Designing a nanobody against a Spiruromorpha Apple domain-containing protein

A tyrosine on a helix, with acidic residues close by, is the landmark of this site on an Apple domain-containing protein from Spiruromorpha nematodes. Nearby lie a loop and a patch of hydrophobic side chains. The binder is a nanobody, with three variable loops (CDR1, CDR2 and CDR3) on a framework.

Target sequence, possibly a single domain of the protein: NDDLFFADCVSGFSPHIEIIEGIQVIAQSLATFHANTLETCFDACIKNTLVNDNVLPVVCRSAHYDSISKFCLLFSTSIAPVGNAHYISNNNVIYMEKICISDRANSYCTKALRRIPQYILVGHATAVIDVKSQSQCIEICLLSMETVGFTCRSVMHFYEFRKANCILNQDSARTDPEYFTSEQELRVDYIELEECFISGIL

Starting nanobody: QVQLQESGGGLVQAGGSLRLSCVASGRTLPFDNMVWFRQAPGKERKFVAAIEGEKPFAAESVKGRFTISRDNAKNTVHLQMNSLKPEDTAVYYCHSKNEGSGLRYWGKGTQVTVSS

Backbone model:
Amino acid sequence: NDDLFFADCVSGFSPHIEIIEGIQVIAQSLATFHANTLETCFDACIKNTLVNDNVLPVVCRSAHYDSISKFCLLFSTSIAPVGNAHYISNNNVIYMEKICISDRANSYCTKALRRIPQYILVGHATAVIDVKSQSQCIEICLLSMETVGFTCRSVMHFYEFRKANCILNQDSARTDPEYFTSEQELRVDYIELEECFISGIL
Amino acid sequence: QVQLQESGGGLVQAGGSLRLSCVASGRTLPFDNMVWFRQAPGKERKFVAAIEGEKPFAAESVKGRFTISRDNAKNTVHLQMNSLKPEDTAVYYCHSKNEGSGLRYWGKGTQVTVSS
């Protein structure tokens, strides 16, 4: 749908933020500027405007912020699975990406979703489902008491598969760190909910 | 109560193979998530292999050499260990967590010793 490429989200959905620590995007930026804080950088992408109130020519899909140089780069593309932008490891850089989440799934929490590529939480799969997108995997976790009958705290999204590609966990790397391990063969994102998503209290 | 029983350990020469089995028994059988861990003397217990959502996973140090599989009819999980190396020497533990109760179950372990 051509409208999805030019708007943050379709009606009934709102932009949410996934955060990945330690990656730097290699792509042509929409804007490059100095930002005193990470929040100033990411807010420009969220609002599709620069700090000087200039509107971006297209929707910002992702950004990265270098905590040392204080440079913020905004992008119209994102890394896999949503986009295909190339990236490299850089411990000084924090990456954010917008995703669209149904308003029904979340109307309370504004916290970022912690995304850790190439890690899994072993021994904790509570439900295994088929999803069409990472957003859908996250939405089902957010609605877990209604949809699957348990409180989901994290997901694993195997985005190169069409079947059994979203695993919902009742626990997280925060609660069960000894079960959190790297996965270098399959393409997977581990995504963890902040408490306000779970309790519905900000 | 759930009991996990490992078998199939032993002494093997480097390059050899072993097949470990873990049988779950008890009044209630929590099967969602069976995981193999191992512990070498003086070292911390480390992840070896698991099945998550019908997908097998293995620790990087054993990928391509160890294969986990499940036989649901027999309540059994297997660990096929090929191309064994002396550094694979450890006590291998079968582990399960019941997602409904949160209780964690560990087998007694089975010793695997790989000689050069």

All structures and outcomes here are computational estimates, and none has been measured. Numbering runs sequentially along each chain, without an antibody scheme, and every residue mentioned above 116 belongs to the target.

At the start, the nanobody's CDR1 and CDR2 meet the target loop from Val122 to Ala125, while CDR3 reaches the tyrosine, Tyr179, and its acidic neighbours. Each variant is compared with the working design, the best one so far.

Q: What does Asn33Ser do in CDR1?

A: It comes out behind in the prediction. Asn33 hydrogen-bonds to the target backbone at Gly123 and Ala125 and touches His124. Serine keeps the Gly123 bond but loses the Ala125 bond and the His124 contact, probably because it is too short. A salt bridge from framework Lys63 to target Glu183 also disappears.

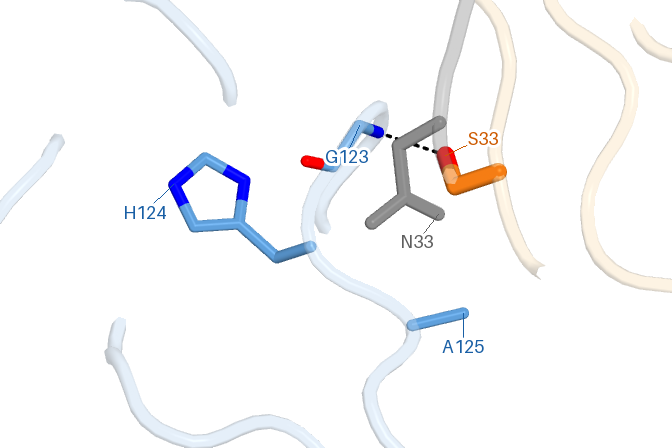
Asn33Ser beside Gly123, His124 and Ala125, with the old side chain gray, the new one orange and target residues blue. In every panel, a dashed line is a polar contact in that particular model; the description keeps to bonds found in a majority of the models.

Q: How does Glu52Phe fare in CDR2?

A: It brings a large predicted loss. Glu52 rests against target Val122 and hydrogen-bonds to the backbone of Gly123 and Ala125. The variant cannot be placed reliably, but a bulky ring with no polar atoms seems a poor substitute.

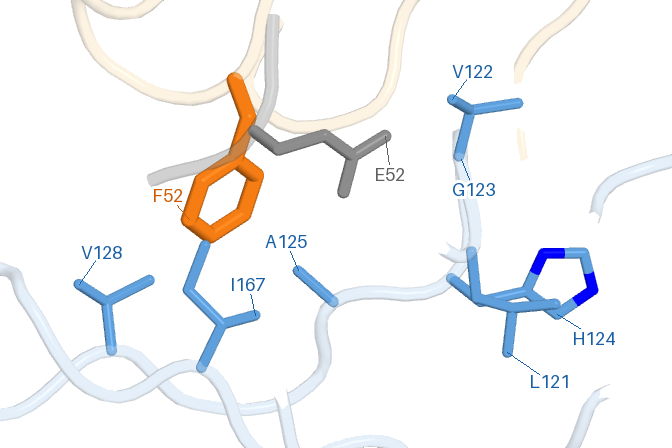
Glu52Phe near target Val122, Gly123 and Ala125.

Q: What about Lys55Arg, also in CDR2?

A: This comes out far ahead in the prediction and joins the working design. Lysine touches target Phe158 and Phe161 and hydrogen-bonds to the Ala164 backbone. Arginine gives up Phe158, keeps the rest and adds a bond to the Lys163 backbone. Its broad guanidinium group may be better at bridging neighbouring carbonyls.

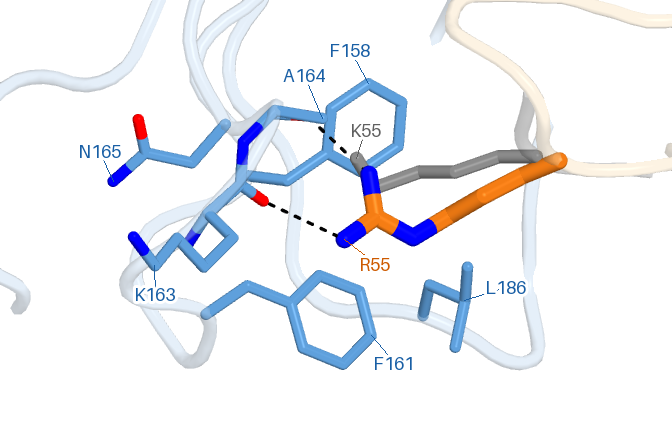
Lys55Arg with target Phe158, Phe161, Lys163 and Ala164.

Q: What happens with Arg104Glu in CDR3?

A: The predicted loss is large. Arg104 forms a salt bridge with target Asp176 and a hydrogen bond with Tyr179. No trustworthy pose emerges with glutamate, which would presumably repel the aspartate.

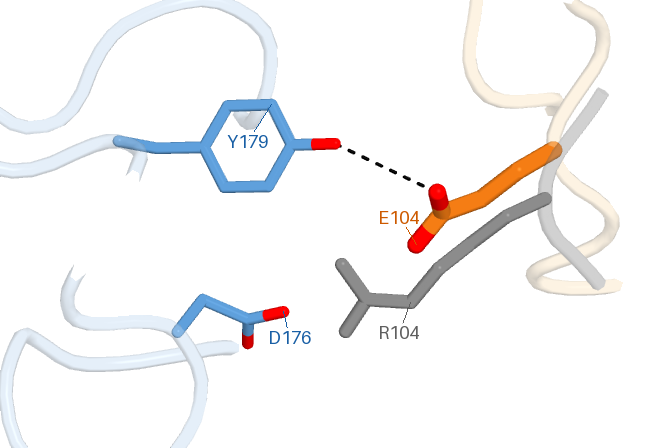
Arg104Glu near target Asp176 and Tyr179.

Q: How does Glu99Tyr compare, earlier in CDR3?

A: It falls behind in the prediction. Glu99 lies against target His124 and hydrogen-bonds to Thr126 and, through its backbone, to Gln170, though it sits near the like charge of Asp171. Tyrosine removes that charge, reaches Phe150 and still bonds to Gln170. However, it loses the His124 contact and the Thr126 bond, which may matter more.

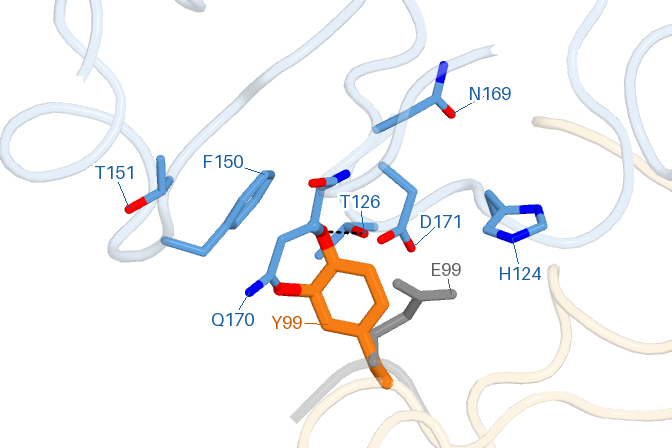
Glu99Tyr among target His124, Thr126, Phe150, Gln170 and Asp171.

Q: What if CDR3 takes His95Tyr and Lys97His together?

A: The pair comes out far behind in the prediction. His95 touches and hydrogen-bonds to target Tyr179, while Lys97 meets His124 and forms a salt bridge with Asp171. The variant's placement is uncertain. Crowding at 95 and lost charge at 97 are both plausible causes, and neither swap can be singled out.

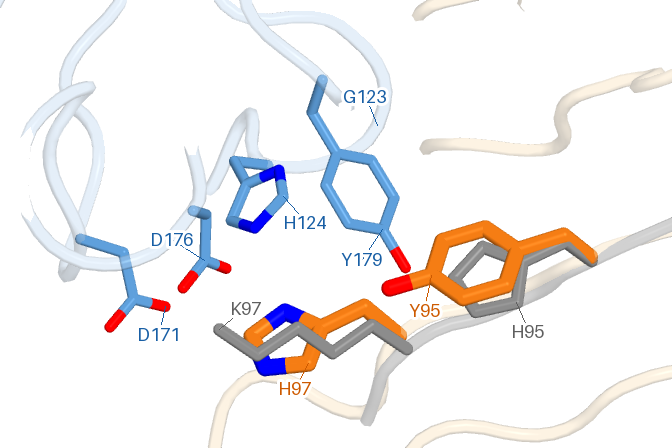
His95Tyr and Lys97His overlaid on the earlier pose, near target His124, Asp171 and Tyr179.

Q: What comes of Gly53Phe in CDR2?

A: The result is a predicted gain, and the swap is kept. Glycine only grazes target Val128 and Ile167, whereas the ring lies along Ala125, Thr126, Ala127 and Val128. Covering this largely nonpolar stretch probably outweighs the contacts that the binder's Phe57 loses with Glu183 and Leu186.

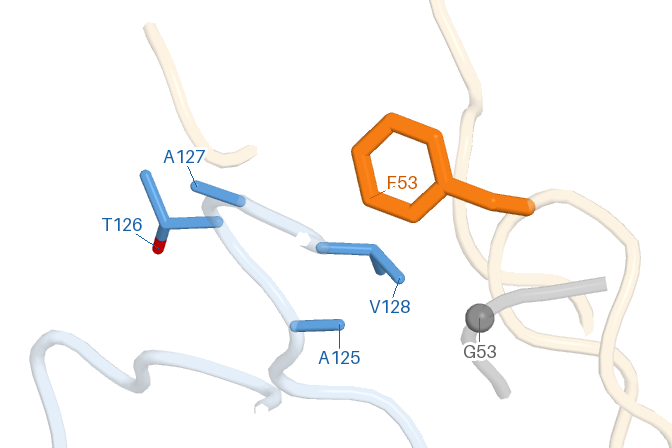
Gly53Phe along target Ala125 to Val128, with the old binder overlaid on the new pose.

Q: Back in CDR1, what does Asn33Leu do?

A: It gives a large predicted loss. Asn33 now touches target Gly123, His124 and Ala125 and bonds to the Ala125 backbone. The variant has no dependable pose. Leucine is similar in size but cannot hydrogen-bond through its side chain, which suggests that filling the space is not enough.

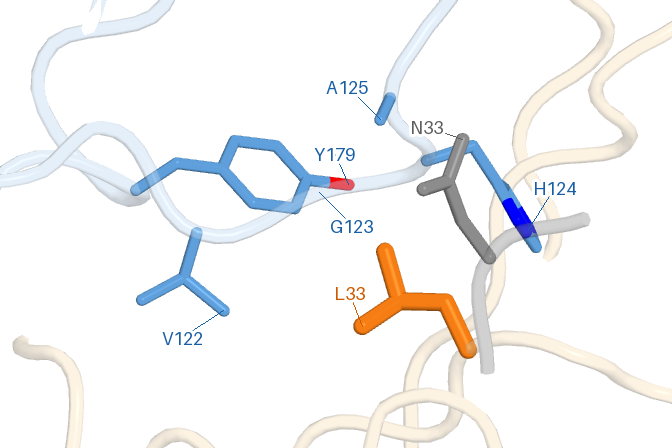
Asn33Leu beside target Gly123, His124 and Ala125.

Q: With Phe53 in place, how does Arg104Glu fare?

A: Again it lands far behind in the prediction. Arg104 here pairs with target Asp176 and hydrogen-bonds to His124 and Tyr179. Glutamate loses these links and only brushes Tyr179, consistent with a charge that is unsuited to this acidic area.

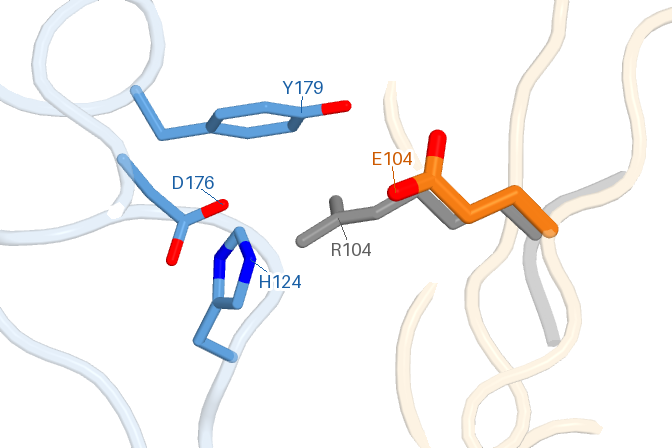
Arg104Glu with target His124, Asp176 and Tyr179.

Q: And Arg104His?

A: This is a predicted loss, though a smaller one than with glutamate. Histidine also gives up the links to target Asp176 and His124 and scarcely reaches Tyr179. Being short and mostly neutral, it probably avoids repulsion without supplying arginine's reach or charge.

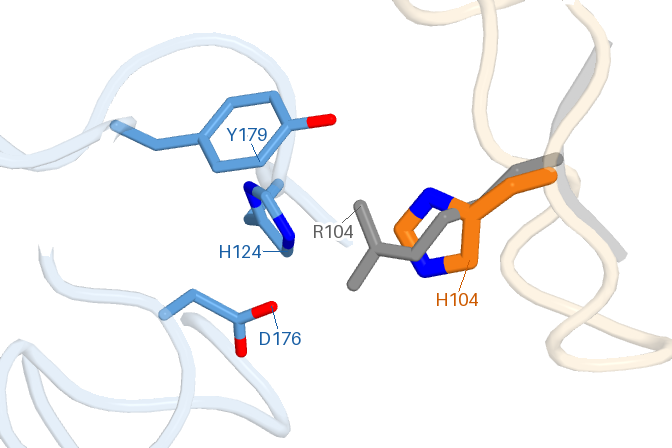
Arg104His with target His124, Asp176 and Tyr179.

Q: What does Glu99His do in CDR3?

A: It comes out behind in the prediction. Histidine bonds to the target's Ala125 backbone but drops glutamate's contacts with His124, Thr126 and Gln170. As with tyrosine, the Thr126 hydrogen bond goes, so that bond may be worth the nearness of Asp171.

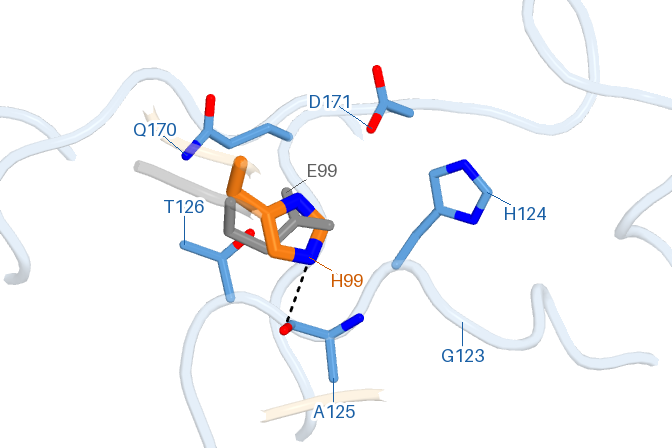
Glu99His near target His124, Ala125, Thr126 and Gln170.

Q: What about Leu103Glu, also in CDR3?

A: The prediction is essentially unchanged, and leucine stays. Neither side chain makes lasting contact with the target, which likely explains why a new charge matters so little here.

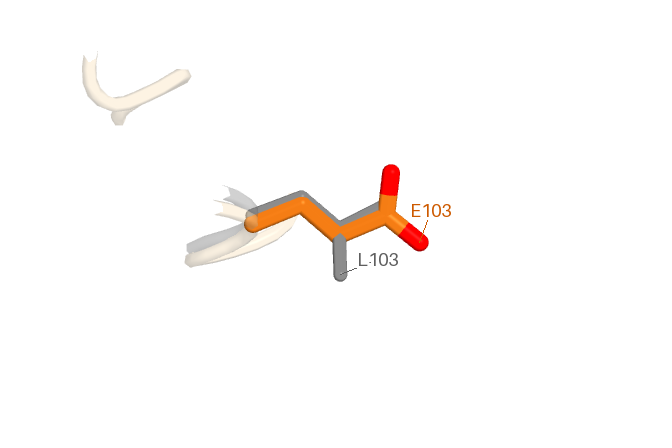
Leu103Glu, with no target residue close enough to draw.

Q: How do Phe53Val and Arg55Glu fare together in CDR2?

A: They produce a large predicted loss. Phe53 covers target Ala125 to Val128, and Arg55 touches Phe161 and bonds to the Ala164 backbone. The variant cannot be positioned with confidence. Valine would cover less surface and glutamate cannot donate a bond to a carbonyl, but their effects cannot be separated.

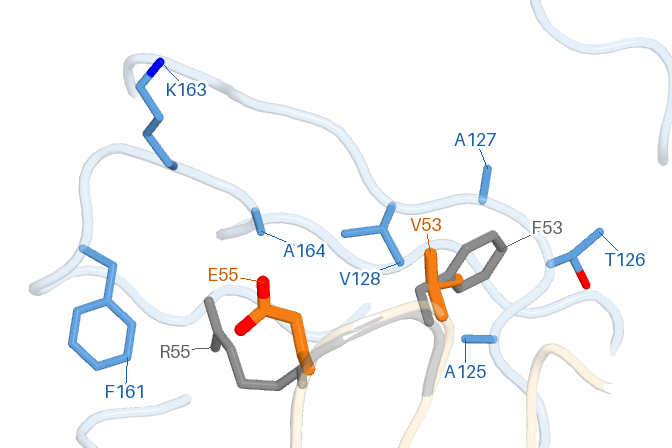
Phe53Val and Arg55Glu near target Ala125 to Val128, Phe161 and Ala164.

Q: What happens with Glu52Val in CDR2?

A: The prediction puts it behind. Valine keeps contact with target Val122 and reaches Ile167, but loses Ala125 and the hydrogen bond to the Gly123 backbone. The binder's Val35 and Ala50 also settle against Val122, while Glu99 loses its backbone bond to Gln170. The added hydrophobic contact apparently does not repay the polar losses.

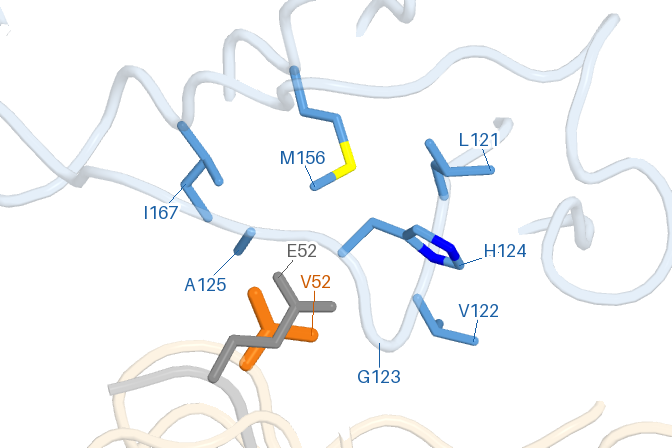
Glu52Val with target Val122, Gly123, Ala125 and Ile167.

Q: What if CDR2 takes Glu52Asp and Arg55Met together?

A: The pair comes out ahead in the prediction, and both swaps enter the working design. Aspartate keeps the Gly123 backbone bond and the Ala125 contact but leaves target Val122, which the binder's Ala50 and Phe57 now touch. Methionine trades arginine's Phe161 contact and Ala164 bond for hydrophobic contact with Phe158 and Ile167. Position 55 thus seems able to work without a charge, though neither swap can be credited alone.

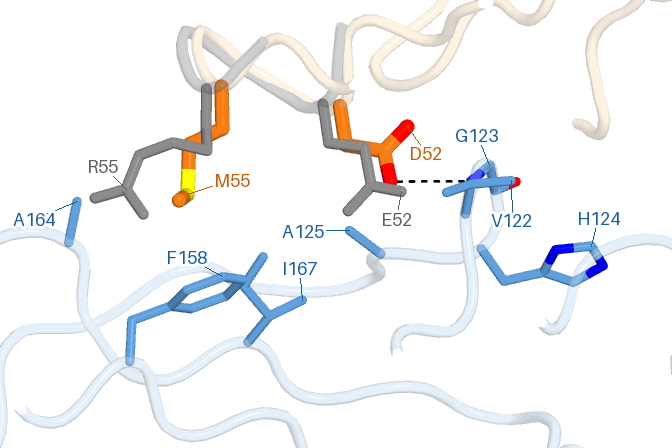
Glu52Asp and Arg55Met among target Gly123, Ala125, Phe158 and Ile167.

Q: From there, what does Asp52Tyr do?

A: It falls far behind in the prediction. Where aspartate bonds to Gly123 and touches Ala125, tyrosine bonds to the target backbone from Leu121 to Gly123 and reaches Met156 and Ile167. Yet the binder's Phe53 loses Ala125 and Thr126, and framework Arg45 loses its salt bridge with Glu178. The ring may gain its own contacts by displacing the rest of the nanobody.

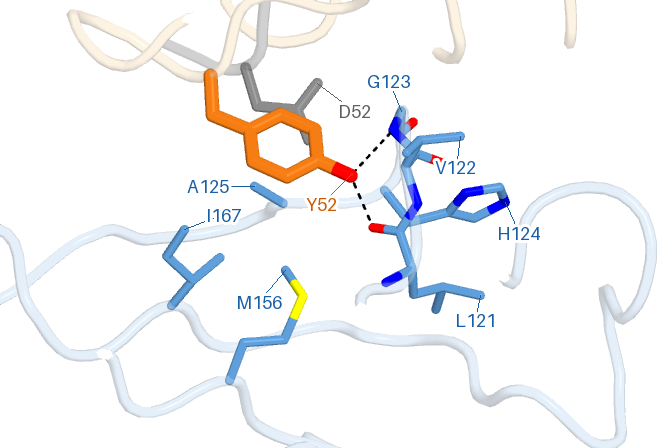
Asp52Tyr near target Leu121 to Ala125, Met156 and Ile167.

Q: With Asp52 and Met55 present, how does Asn33Leu fare in CDR1?

A: Once more the predicted loss is large. Asn33 bonds to the target backbone at Gly123 and Ala125, and the leucine variant has no reliable pose. The changes in CDR2 do not appear to relieve the need for a polar side chain here.

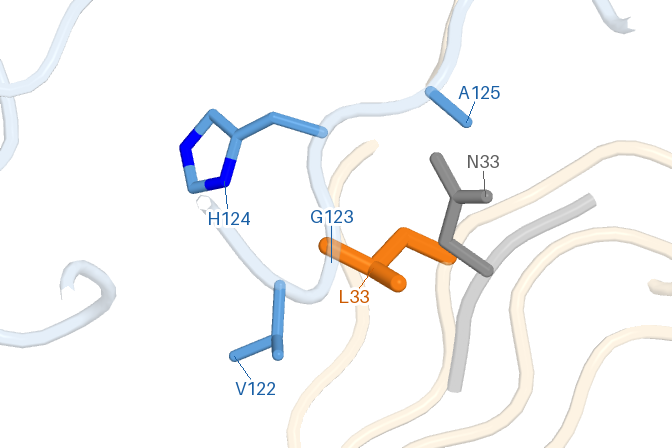
Asn33Leu overlaid on the earlier pose, beside target Val122 to Ala125.

The best design overall carries Glu52Asp, Gly53Phe and Lys55Met, the last by way of arginine. It comes out far ahead of the start in the prediction, with a confidently modelled interface.

Final nanobody: QVQLQESGGGLVQAGGSLRLSCVASGRTLPFDNMVWFRQAPGKERKFVAAIDFEMPFAAESVKGRFTISRDNAKNTVHLQMNSLKPEDTAVYYCHSKNEGSGLRYWGKGTQVTVSS

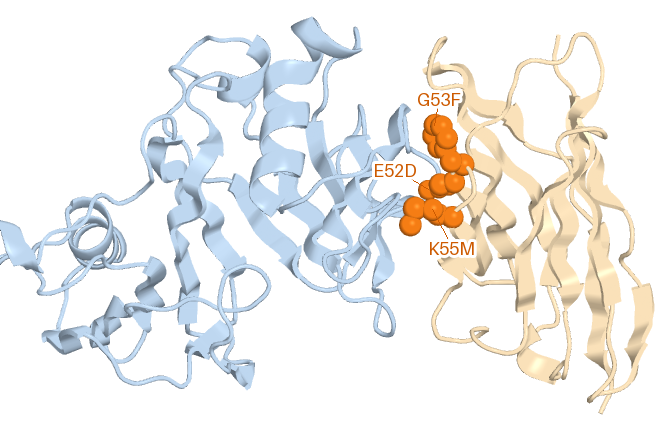
The final complex, with the target pale blue, the binder pale orange and the side chains that differ from the start as orange spheres.

Against this target, the predictions favor compact polar partners for the backbone at Gly123 and Ala125: asparagine at binder position 33 and an acidic residue at 52. Beside them, they favor phenylalanine at 53, covering Ala125 to Val128. Position 55 suits a long side chain, either arginine reaching the backbone near Ala164 or, together with Asp52, methionine against Phe158 and Ile167. The binder's Phe37, Phe47 and Phe57 add packing around Tyr179 and Val122, although they are never varied.

In CDR3, the predictions favor Arg104 facing Asp176 and Tyr179, and Glu99 bonding to Thr126. They also favor keeping His95 and Lys97, which are tested only as a pair, while position 103 seems to matter little. The swaps they disfavor are serine or leucine at 33, valine or an aromatic ring at 52, tyrosine or histidine at 99, and histidine or especially glutamate at 104.